# Mutations in a minibinder against 2-amino-4-hydroxy-6-hydroxymethyldihydropteridine pyrophosphokinase

Our target is 2-amino-4-hydroxy-6-hydroxymethyldihydropteridine pyrophosphokinase.

Target sequence: MSSVLIALGGNVGDVRATFKSAISHICGATQASLVARSSDYRTPPWGEEDQPPFINACIEIRTSLDPLALLATLHRIEKRFGRDRANERRWGPRTLDLDILAYDNGTISTPELTLPHPRLFERAFVLVPLAEIAPDRKIGERTPREALAQHSTEGIERLSD

Starting binder sequence: QPKYGYEPFSPQEIKEAREFFKDKENRKKAREWMKEQGMEKPYRQPQLFDASMTVYRQEKAKQ

The two are predicted to dock like this:
Amino acid sequence: MSSVLIALGGNVGDVRATFKSAISHICGATQASLVARSSDYRTPPWGEEDQPPFINACIEIRTSLDPLALLATLHRIEKRFGRDRANERRWGPRTLDLDILAYDNGTISTPELTLPHPRLFERAFVLVPLAEIAPDRKIGERTPREALAQHSTEGIERLSD
Amino acid sequence: QPKYGYEPFSPQEIKEAREFFKDKENRKKAREWMKEQGMEKPYRQPQLFDASMTVYRQEKAKQ
């Protein structure tokens, strides 16, 4: 069984209901146990005020799927909650983004997947929910708590359950 | 189409860009650049972040 951190994001439709359904599908399709589920957070659209705010969350699961099988499963779930990828244009909208952040304490570098996620430490909208559930988990040389201390969280709001 | 092939953004640079985009004329520049790239609303969060930071670096380089 491997410990996996996954980020969820979206801003189209009832995102919180989408997250609830998506997490159920993730655990079912990966035969995973849900170890932790962050609060949902509302984050302002970066630099663009003329679009709905995002909702973000992070989960920890334990699964026996290998990283590429997990990635393929998450892509299928995104399609279930998103539009047809055959008609997707560059930068096209979708209702759900799922990103693998970390898979155990390992490093993975394939054409399909780089883990730990190479951009997670730049993204307050990832770090805030991640620090709620895994503040002291070492990811590379840093923890979410350490990385988040370097970022502004202005406008990021924890949503009540 | 920068995914993971450009210089990482530092927390300080991100803070500066956040202040830069409080000005509506700077937001307009970013919207125009994104339109030129064929981006359509509503933008995905990682794409919006990367595009905004790219525009910020382009505008800073003109100064």
């Amino acid at each position: 069984m491997s410990s996996v951190l996954i980020a969820l994001g979206g801003n189209v439709g009832d995102v919180r209901a989408t997250f609830k359904s998506a997490i159920s599908h993730i655990c079912g399709a990966t035969q995973a146990s849900l170890v932790a589920r962050s609060s949902d957070y509302r984050t302002p659209p970066w630099g663009e005020e003329d679009q709905p705010p995002f909702i973000n969350a992070c989960i920890e699961i334990r699964t026996s799927l290998d990283p590429l099988a997990l990635l393929a499963t998450l892509h299928r779930i995104e399609k279930r909650f998103g539009r047809d990828r055959a008609n997707e244009r560059r930068w096209g909208p979708r209702t759900l983004d799922l990103d693998i952040l970390a898979y155990d304490n390992g490093t993975i570098s394939t054409p399909e997947l780089t883990l730990p996620h190479p951009r997670l430490f730049e993204r307050a909208f990832v770090l805030v929910p991640l620090a709620e559930i895994a503040p002291d988990r070492k990811i590379g040389e840093r923890t979410p708590r350490e990385a988040l201390a370097q970022h502004s969280t202005e406008g990021i709001e924890r949503l009540s359950d | 189409q920068p995914k993971y092939g450009y210089e990482p953004f530092s927390p300080q640079e991100i803070k500066e860009a956040r202040e830069f985009f409080k000005d509506k004329e700077n937001r307009k520049k970013a919207r125009e650049w994104m339109k030129e790239q064929g981006m359509e609303k509503p933008y995905r969060q990682p794409q919006l972040f990367d595009a905004s930071m790219t525009v910020y670096r382009q505008e800073k380089a003109k100064q």

Every structure and binding outcome here comes from computation, with no experiment behind it.

## Phe9Leu

We begin in a binder loop, where Phe9 rests against the target's Glu122 and hydrogen-bonds to it through the backbone. Once Phe9Leu is in the sequence, predicted affinity is higher.

Leucine keeps the hydrogen bond with less packing, and the binder's Asp50 no longer sits near the like-charged Glu122, which may explain the gain. This mutant becomes the parent, the design we build on and compare against.

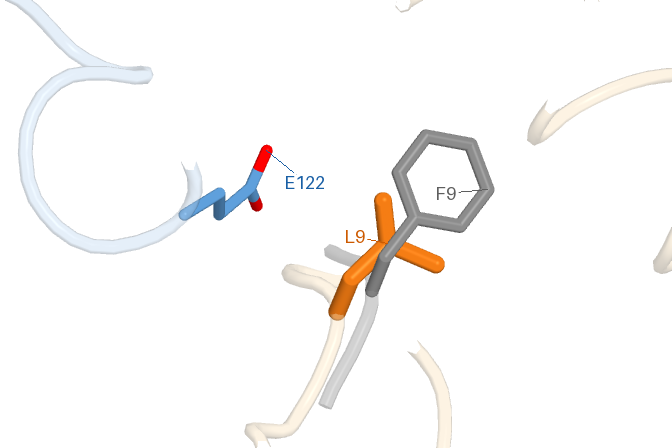
Phe9Leu beside target Glu122, with the old side chain gray, the new one orange and target residues blue. These views use one predicted model apiece and draw its polar contacts as dashes; some don't hold up in repeat predictions, and the text doesn't count them.

## Phe49Val

In the binder's third helix, Phe49 nestles among target Trp46, Glu122, Arg123 and Phe125. The model suggests that Phe49Val leaves affinity far lower than before.

The mutant cannot be placed reliably on the target. Valine is probably too short to fill the ring's space, and we keep the parent.

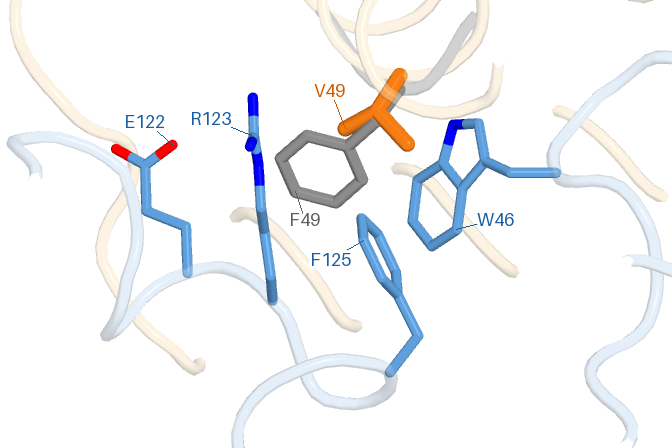
Phe49Val with target Trp46, Glu122, Arg123 and Phe125.

## Leu9Ser/Ile14Lys

The binder's Leu9 bonds through its backbone to target Glu122, while Ile14, in the first helix, leans on target Trp46 and Glu122. The Leu9Ser/Ile14Lys change seems to hurt predicted binding badly.

No dependable arrangement of the complex emerges. Losing hydrophobic side chains here is a plausible cause, though we cannot divide the blame.

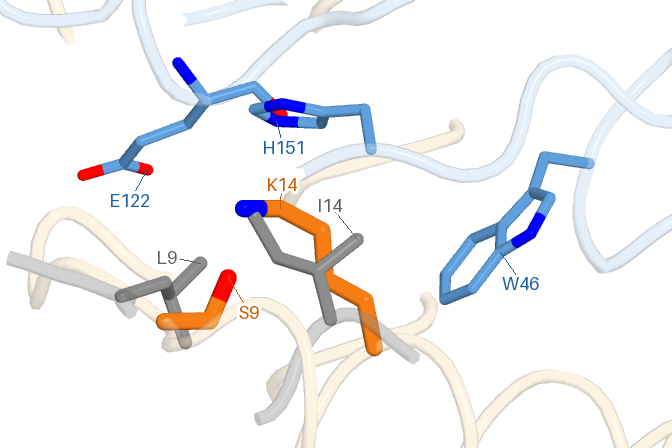
Leu9Ser/Ile14Lys with target Trp46, Glu122 and His151.

## Tyr43Leu/Pro46Gly

Binder loop residue Tyr43 lies against target Gln51 and makes a backbone hydrogen bond to it. Pro46, in the third helix, only grazes target Asp97, Asp99 and Arg123. The computed effect of Tyr43Leu/Pro46Gly on binding is favorable.

Leu43 retains the bond, Gly46 adds a backbone hydrogen bond to target Arg123, and binder Arg44 gains a salt bridge with target Glu78. Removing proline's ring may let the backbone settle closer, but this pair alone cannot tell us. Both mutations enter the parent.

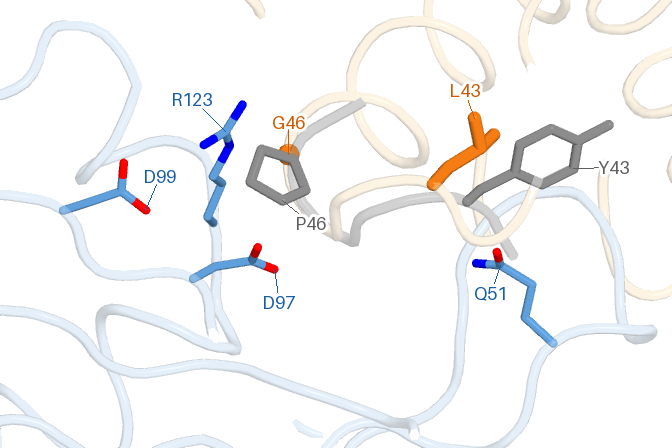
Tyr43Leu/Pro46Gly with target Gln51, Asp97, Asp99 and Arg123.

## Gly5Asn/Tyr6Leu/Ala30Leu

In the binder's opening loop, Gly5 has no regular partner, while Tyr6 packs against and hydrogen-bonds to target Arg119. Ala30, in the second helix, just reaches target Gly47. A note on Gly5Asn/Tyr6Leu/Ala30Leu: predicted binding goes up.

Asn5 and Leu6 merely brush Arg119, but Leu30 now sits against Gly47, and binder Ala17 against target Trp46. Better nonpolar packing may outweigh the lost tyrosine contacts. All three mutations carry forward, with their individual contributions unknown.

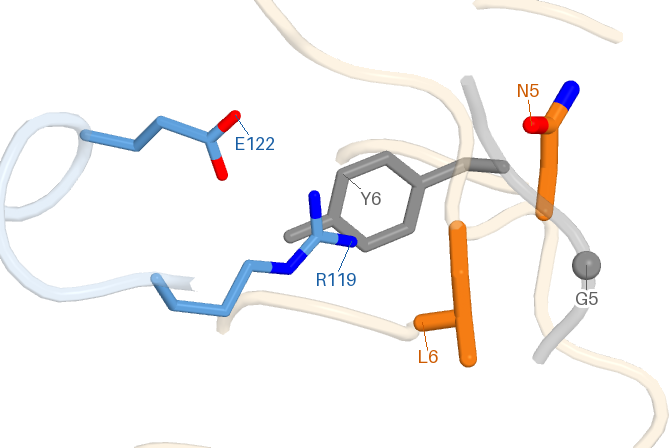
Gly5Asn and Tyr6Leu with target Arg119 and Glu122.

## Glu32Ala/Met34Lys

Neither Glu32 nor Met34, in the binder's second helix, touches the target consistently. The modeled complex suggests that Glu32Ala/Met34Lys, versus the parent, hardly changes binding.

Ala32 stays clear, while Lys34 forms a salt bridge with target Glu48. Losses elsewhere, including binder Ala17 against target Trp46, may offset it. The parent stands.

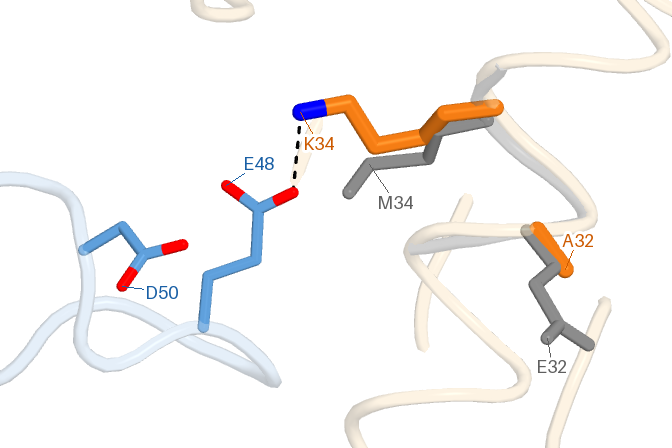
Glu32Ala/Met34Lys with target Glu48 and Asp50.

## Leu9Pro/Arg31Lys

In the current parent, Leu9 both contacts target Glu122 and bonds to it through the backbone. Arg31, in the second helix, skims target Glu49. Once Leu9Pro/Arg31Lys is in the sequence, affinity is expected to be much lower.

Lys31 pairs with target Asp50, but Pro9 loses the hydrogen bond. Proline has no backbone amide hydrogen to donate, making it the likelier culprit, although neither mutation is tested alone.

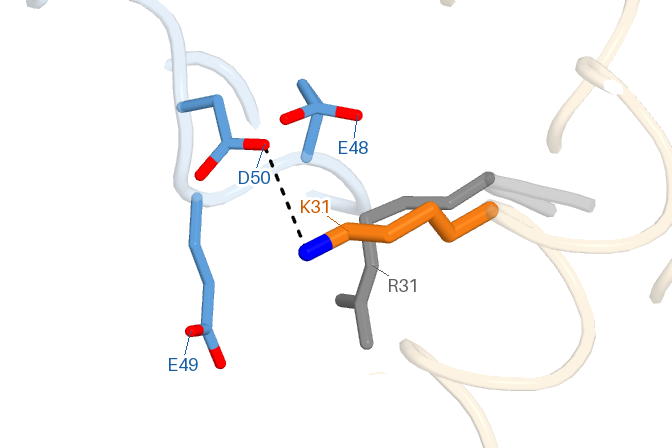
Arg31Lys with target Glu48, Glu49 and Asp50.

## Asn5Asp/Gly46Tyr

The binder's Asn5 lightly touches target Arg119, and its Gly46 makes the backbone hydrogen bond to target Arg123. The model suggests that Asn5Asp/Gly46Tyr leaves affinity lower than before.

Asp5 has no lasting contact, and Tyr46 loses the bond, only grazing Arg123. A bulky ring may prevent the backbone's close approach, though Asp5 could contribute too.

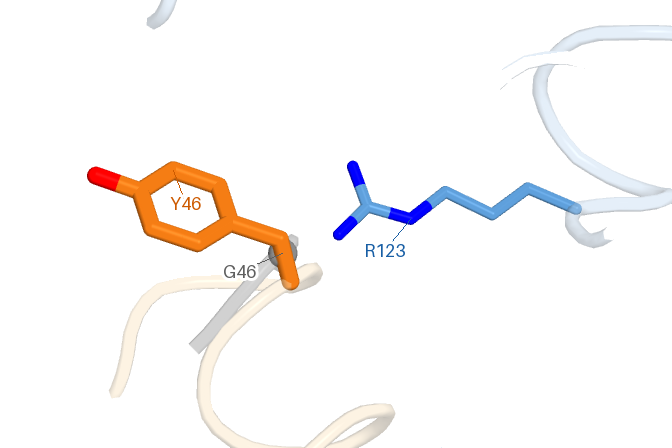
Gly46Tyr beside target Arg123.

## Leu43Tyr

Here we restore the starting residue at binder position 43, where leucine now makes only glancing contact with target Gln51 and Phe54. The Leu43Tyr change seems to do little to predicted binding.

Tyrosine lies against Gln51 again without evident benefit, which suggests that Pro46Gly supplies the gain in the earlier pair. Leu43 stays.

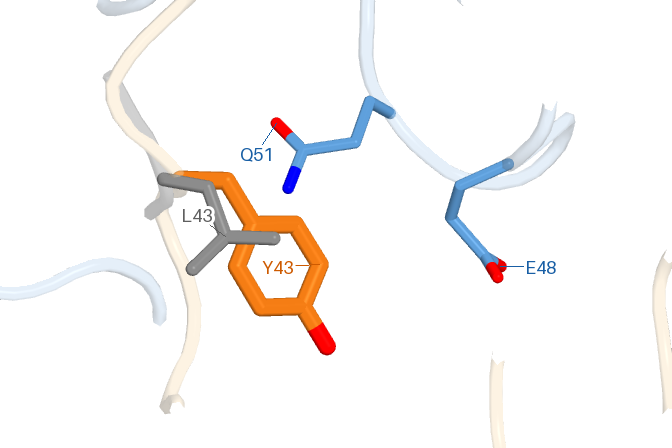
Leu43Tyr with target Glu48 and Gln51.

## Phe21Ile

Phe21, in the binder's first helix, has no persistent contact with the target. The predicted effect of Phe21Ile on binding is detrimental.

Isoleucine reaches target Trp46 and Gly47, yet binder Ala17 leaves Trp46, and binder Arg18 loses its hydrogen bond to the backbone of target Pro45. Phenylalanine may help position this helix from within the binder.

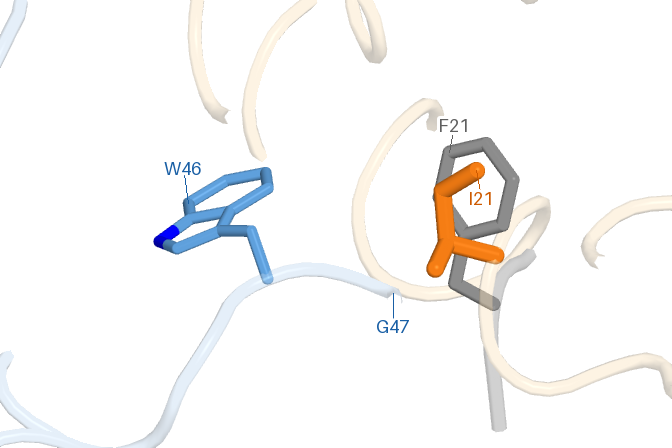
Phe21Ile with target Trp46 and Gly47.

## Met34Lys

Now we take Met34Lys by itself, replacing a second-helix residue that has no steady target partner. A note on this mutation: computed binding stays about where it is.

This time the lysine finds no stable contact either, so its earlier salt bridge to target Glu48 looks incidental. We keep methionine.

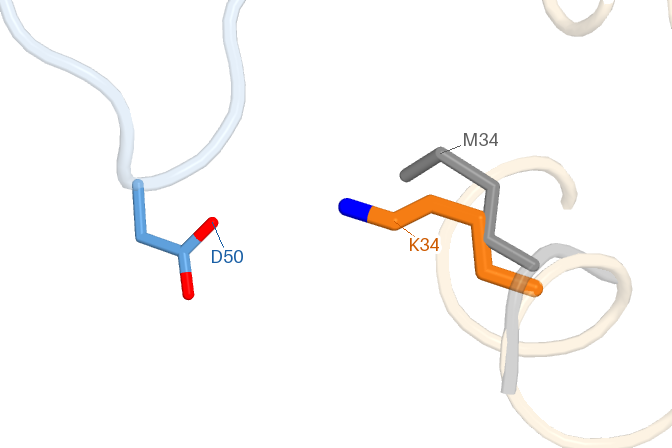
Met34Lys with target Asp50.

## Pro11Asn/Leu43Thr

Pro11, in the binder's first helix, rests on target Gln150 and His151, while loop residue Leu43 brushes target Gln51 and Phe54. The modeled complex suggests that Pro11Asn/Leu43Thr binds about as well as the parent.

Asn11 holds only Gln150, and Thr43 remains at the margin. Both positions appear to tolerate a small polar residue, but neither mutation is retained.

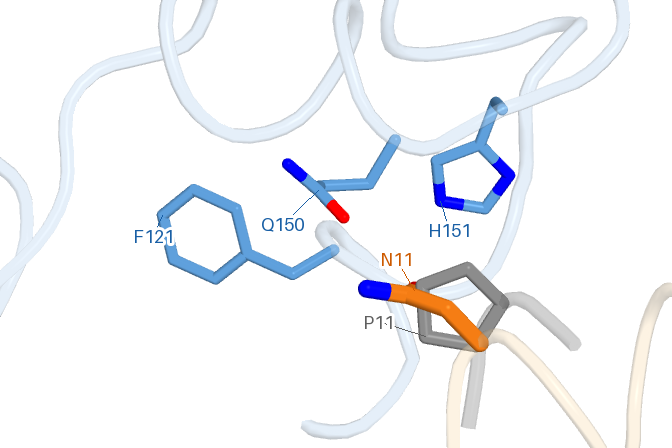
Pro11Asn with target Phe121, Gln150 and His151.

## Arg18Pro/Phe49Trp/Asp50Ser

The binder's Arg18 bonds to the backbone of target Pro45 and lies against Trp46. In the third helix, Phe49 fills its site by target Trp46 and Phe125, and Asp50 forms salt bridges with target Arg119 and Arg123. Once Arg18Pro/Phe49Trp/Asp50Ser is in the sequence, predicted affinity is far lower.

Trp49 keeps the ring's contacts and adds Arg119, but Pro18 loses the hydrogen bond and Ser50 the salt bridges. Lost charge pairing and a proline within the first helix could both be costly.

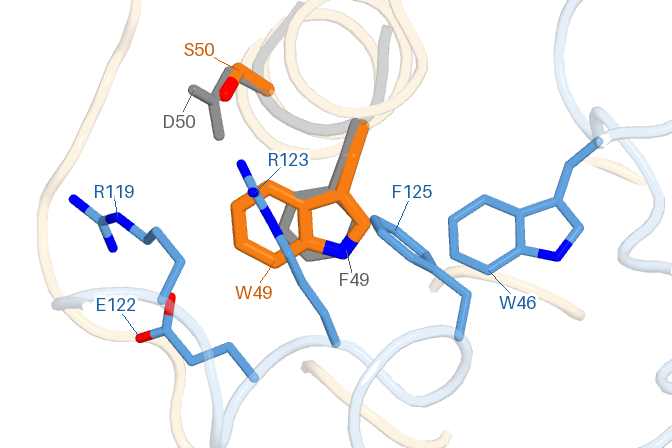
Phe49Trp and Asp50Ser with target Trp46, Arg119, Glu122, Arg123 and Phe125.

## Arg44Glu/Phe49Trp

Binder loop residue Arg44 pairs with the target's acidic Glu78 and Asp97, while Phe49 occupies the site we have just seen. The model suggests that Arg44Glu/Phe49Trp leaves affinity below the parent's.

Trp49 keeps the same partners. Glu44 finds a salt bridge with target Arg94, but gives up the old ones and puts negative charge beside Asp97. The charge reversal is the likelier cause, though tryptophan may share responsibility.

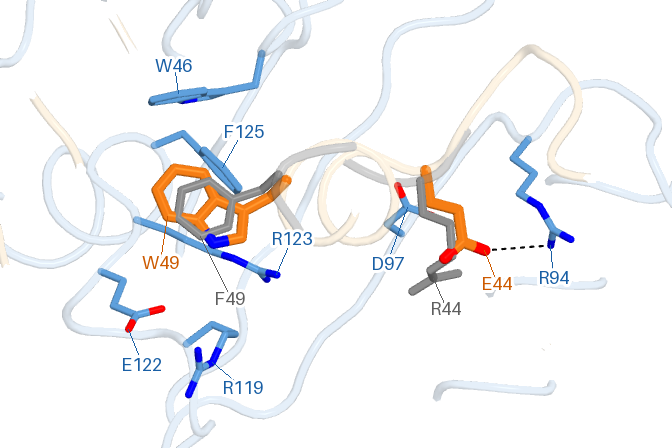
Arg44Glu/Phe49Trp with target residues including Trp46, Arg94, Asp97 and Phe125.

## Asp50Ser

Next we change only binder Asp50, the salt-bridge partner of target Arg119 and Arg123. The Asp50Ser change seems to hurt modeled binding severely.

Serine hydrogen-bonds to Arg123, but the salt bridges vanish and the binder shifts on the target. A neutral hydroxyl apparently cannot replace a carboxylate between these arginines. This mutation could by itself account for the large drop with Arg18Pro/Phe49Trp/Asp50Ser.

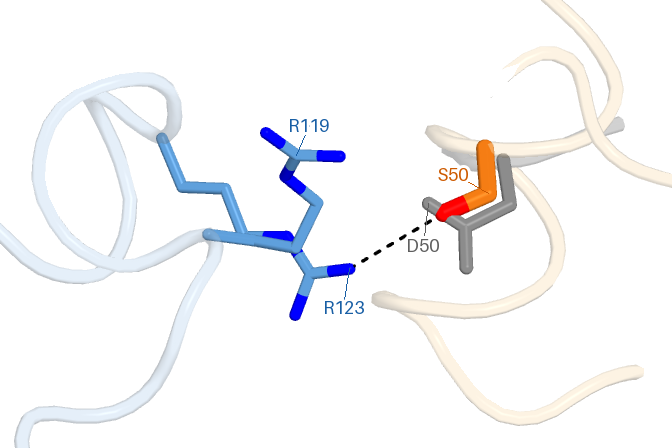
Asp50Ser with target Arg119 and Arg123.

## Arg18Lys

Back in the binder's first helix, Arg18 touches target Trp46 and bonds to the Pro45 backbone. The computed effect of Arg18Lys on binding is roughly neutral.

Lysine stays against Trp46 and bonds instead to the backbone of target Glu154. Either long, positive side chain seems to serve, and the parent keeps arginine.

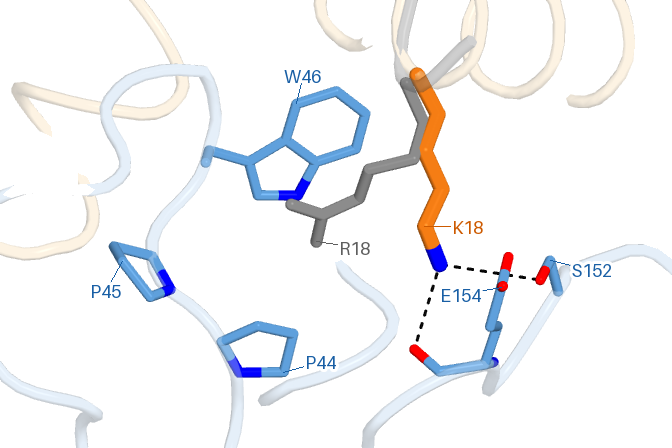
Arg18Lys with target Pro44, Pro45, Trp46, Ser152 and Glu154.

## Pro11His/Phe21Trp/Arg31Asn

Across the binder's first two helices, Pro11 meets target Gln150 and His151, Phe21 has no regular target contact, and Arg31 skims target Glu49. A note on Pro11His/Phe21Trp/Arg31Asn: predicted binding goes down sharply.

His11 retains only Gln150, Asn31 grazes target Glu48, and Trp21 presses on target Trp46 and Gly47. As with Phe21Ile, binder Ala17 loses its packing and Arg18 its bond to target Pro45. That makes position 21 a suspect, but the contacts do not explain the size of the drop.

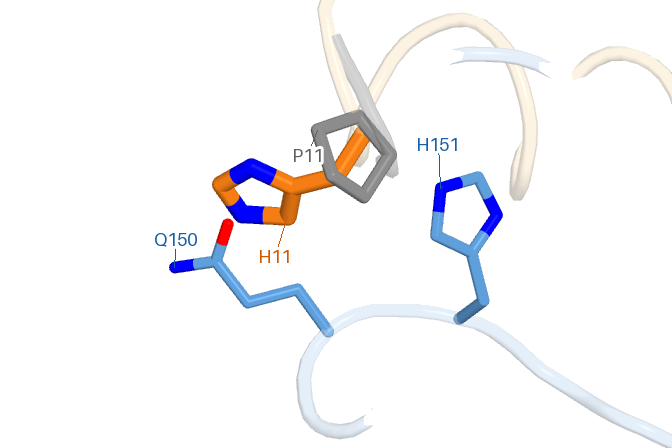
Pro11His with target Gln150 and His151.

## Leu6Glu

Leu6, in the binder's opening loop, only just touches target Arg119. The modeled complex suggests that Leu6Glu, versus the parent, loosens binding.

Glutamate does form a salt bridge with Arg119, while binder Pro42 leaves target Thr95. The contacts offer no clear explanation, since that loss also occurs in neutral mutants.

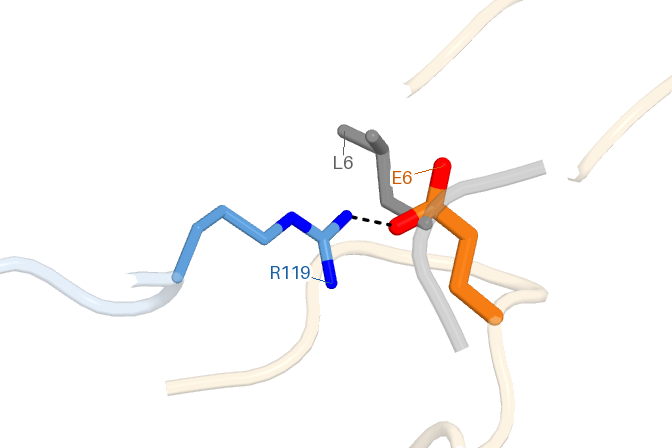
Leu6Glu beside target Arg119.

## What the predictions favor

The best design overall carries Gly5Asn/Tyr6Leu/Phe9Leu/Ala30Leu/Tyr43Leu/Pro46Gly, and its predicted binding is far better than the start's, with a confidently modeled interface.

Final binder sequence: QPKYNLEPLSPQEIKEAREFFKDKENRKKLREWMKEQGMEKPLRQGQLFDASMTVYRQEKAKQ

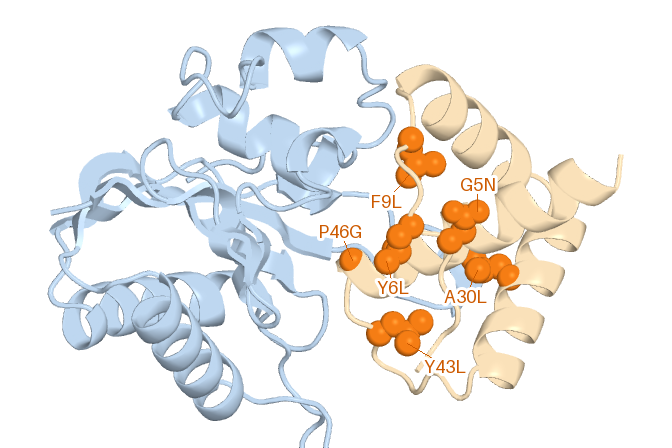
The final complex, with the target pale blue, the binder pale orange and side chains that differ from the start as orange spheres.

So what does this target want? The predictions favor a binder whose third helix offers phenylalanine at 49 to target Trp46 and Phe125, and a carboxylate at 50 to target Arg119 and Arg123. Glycine appears to suit binder position 46, and a positive side chain at 44 complements target Glu78 and Asp97. Binder Gln45 hydrogen-bonds to target Thr43 and Asn56, though its importance is untested.

Around that core, the models favor leucine at binder position 9, with its backbone bond to target Glu122 intact. They cover target Trp46 with the binder's Ile14, Ala17, Leu48, Met53 and a long basic residue at 18, and place binder Leu30 against target Gly47. Binder positions 34 and 43 look tolerant.

The predictions argue against shrinking the binder's Phe49, neutralizing Asp50, replacing Phe21 or putting glutamate at 6. Less certainly, because these mutations come in combinations, they disfavor proline at 9 or 18, polar residues at 9 and 14, bulk at 46 and negative charge at 44. An added salt bridge at the edge of this interface is no guarantee of better predicted binding.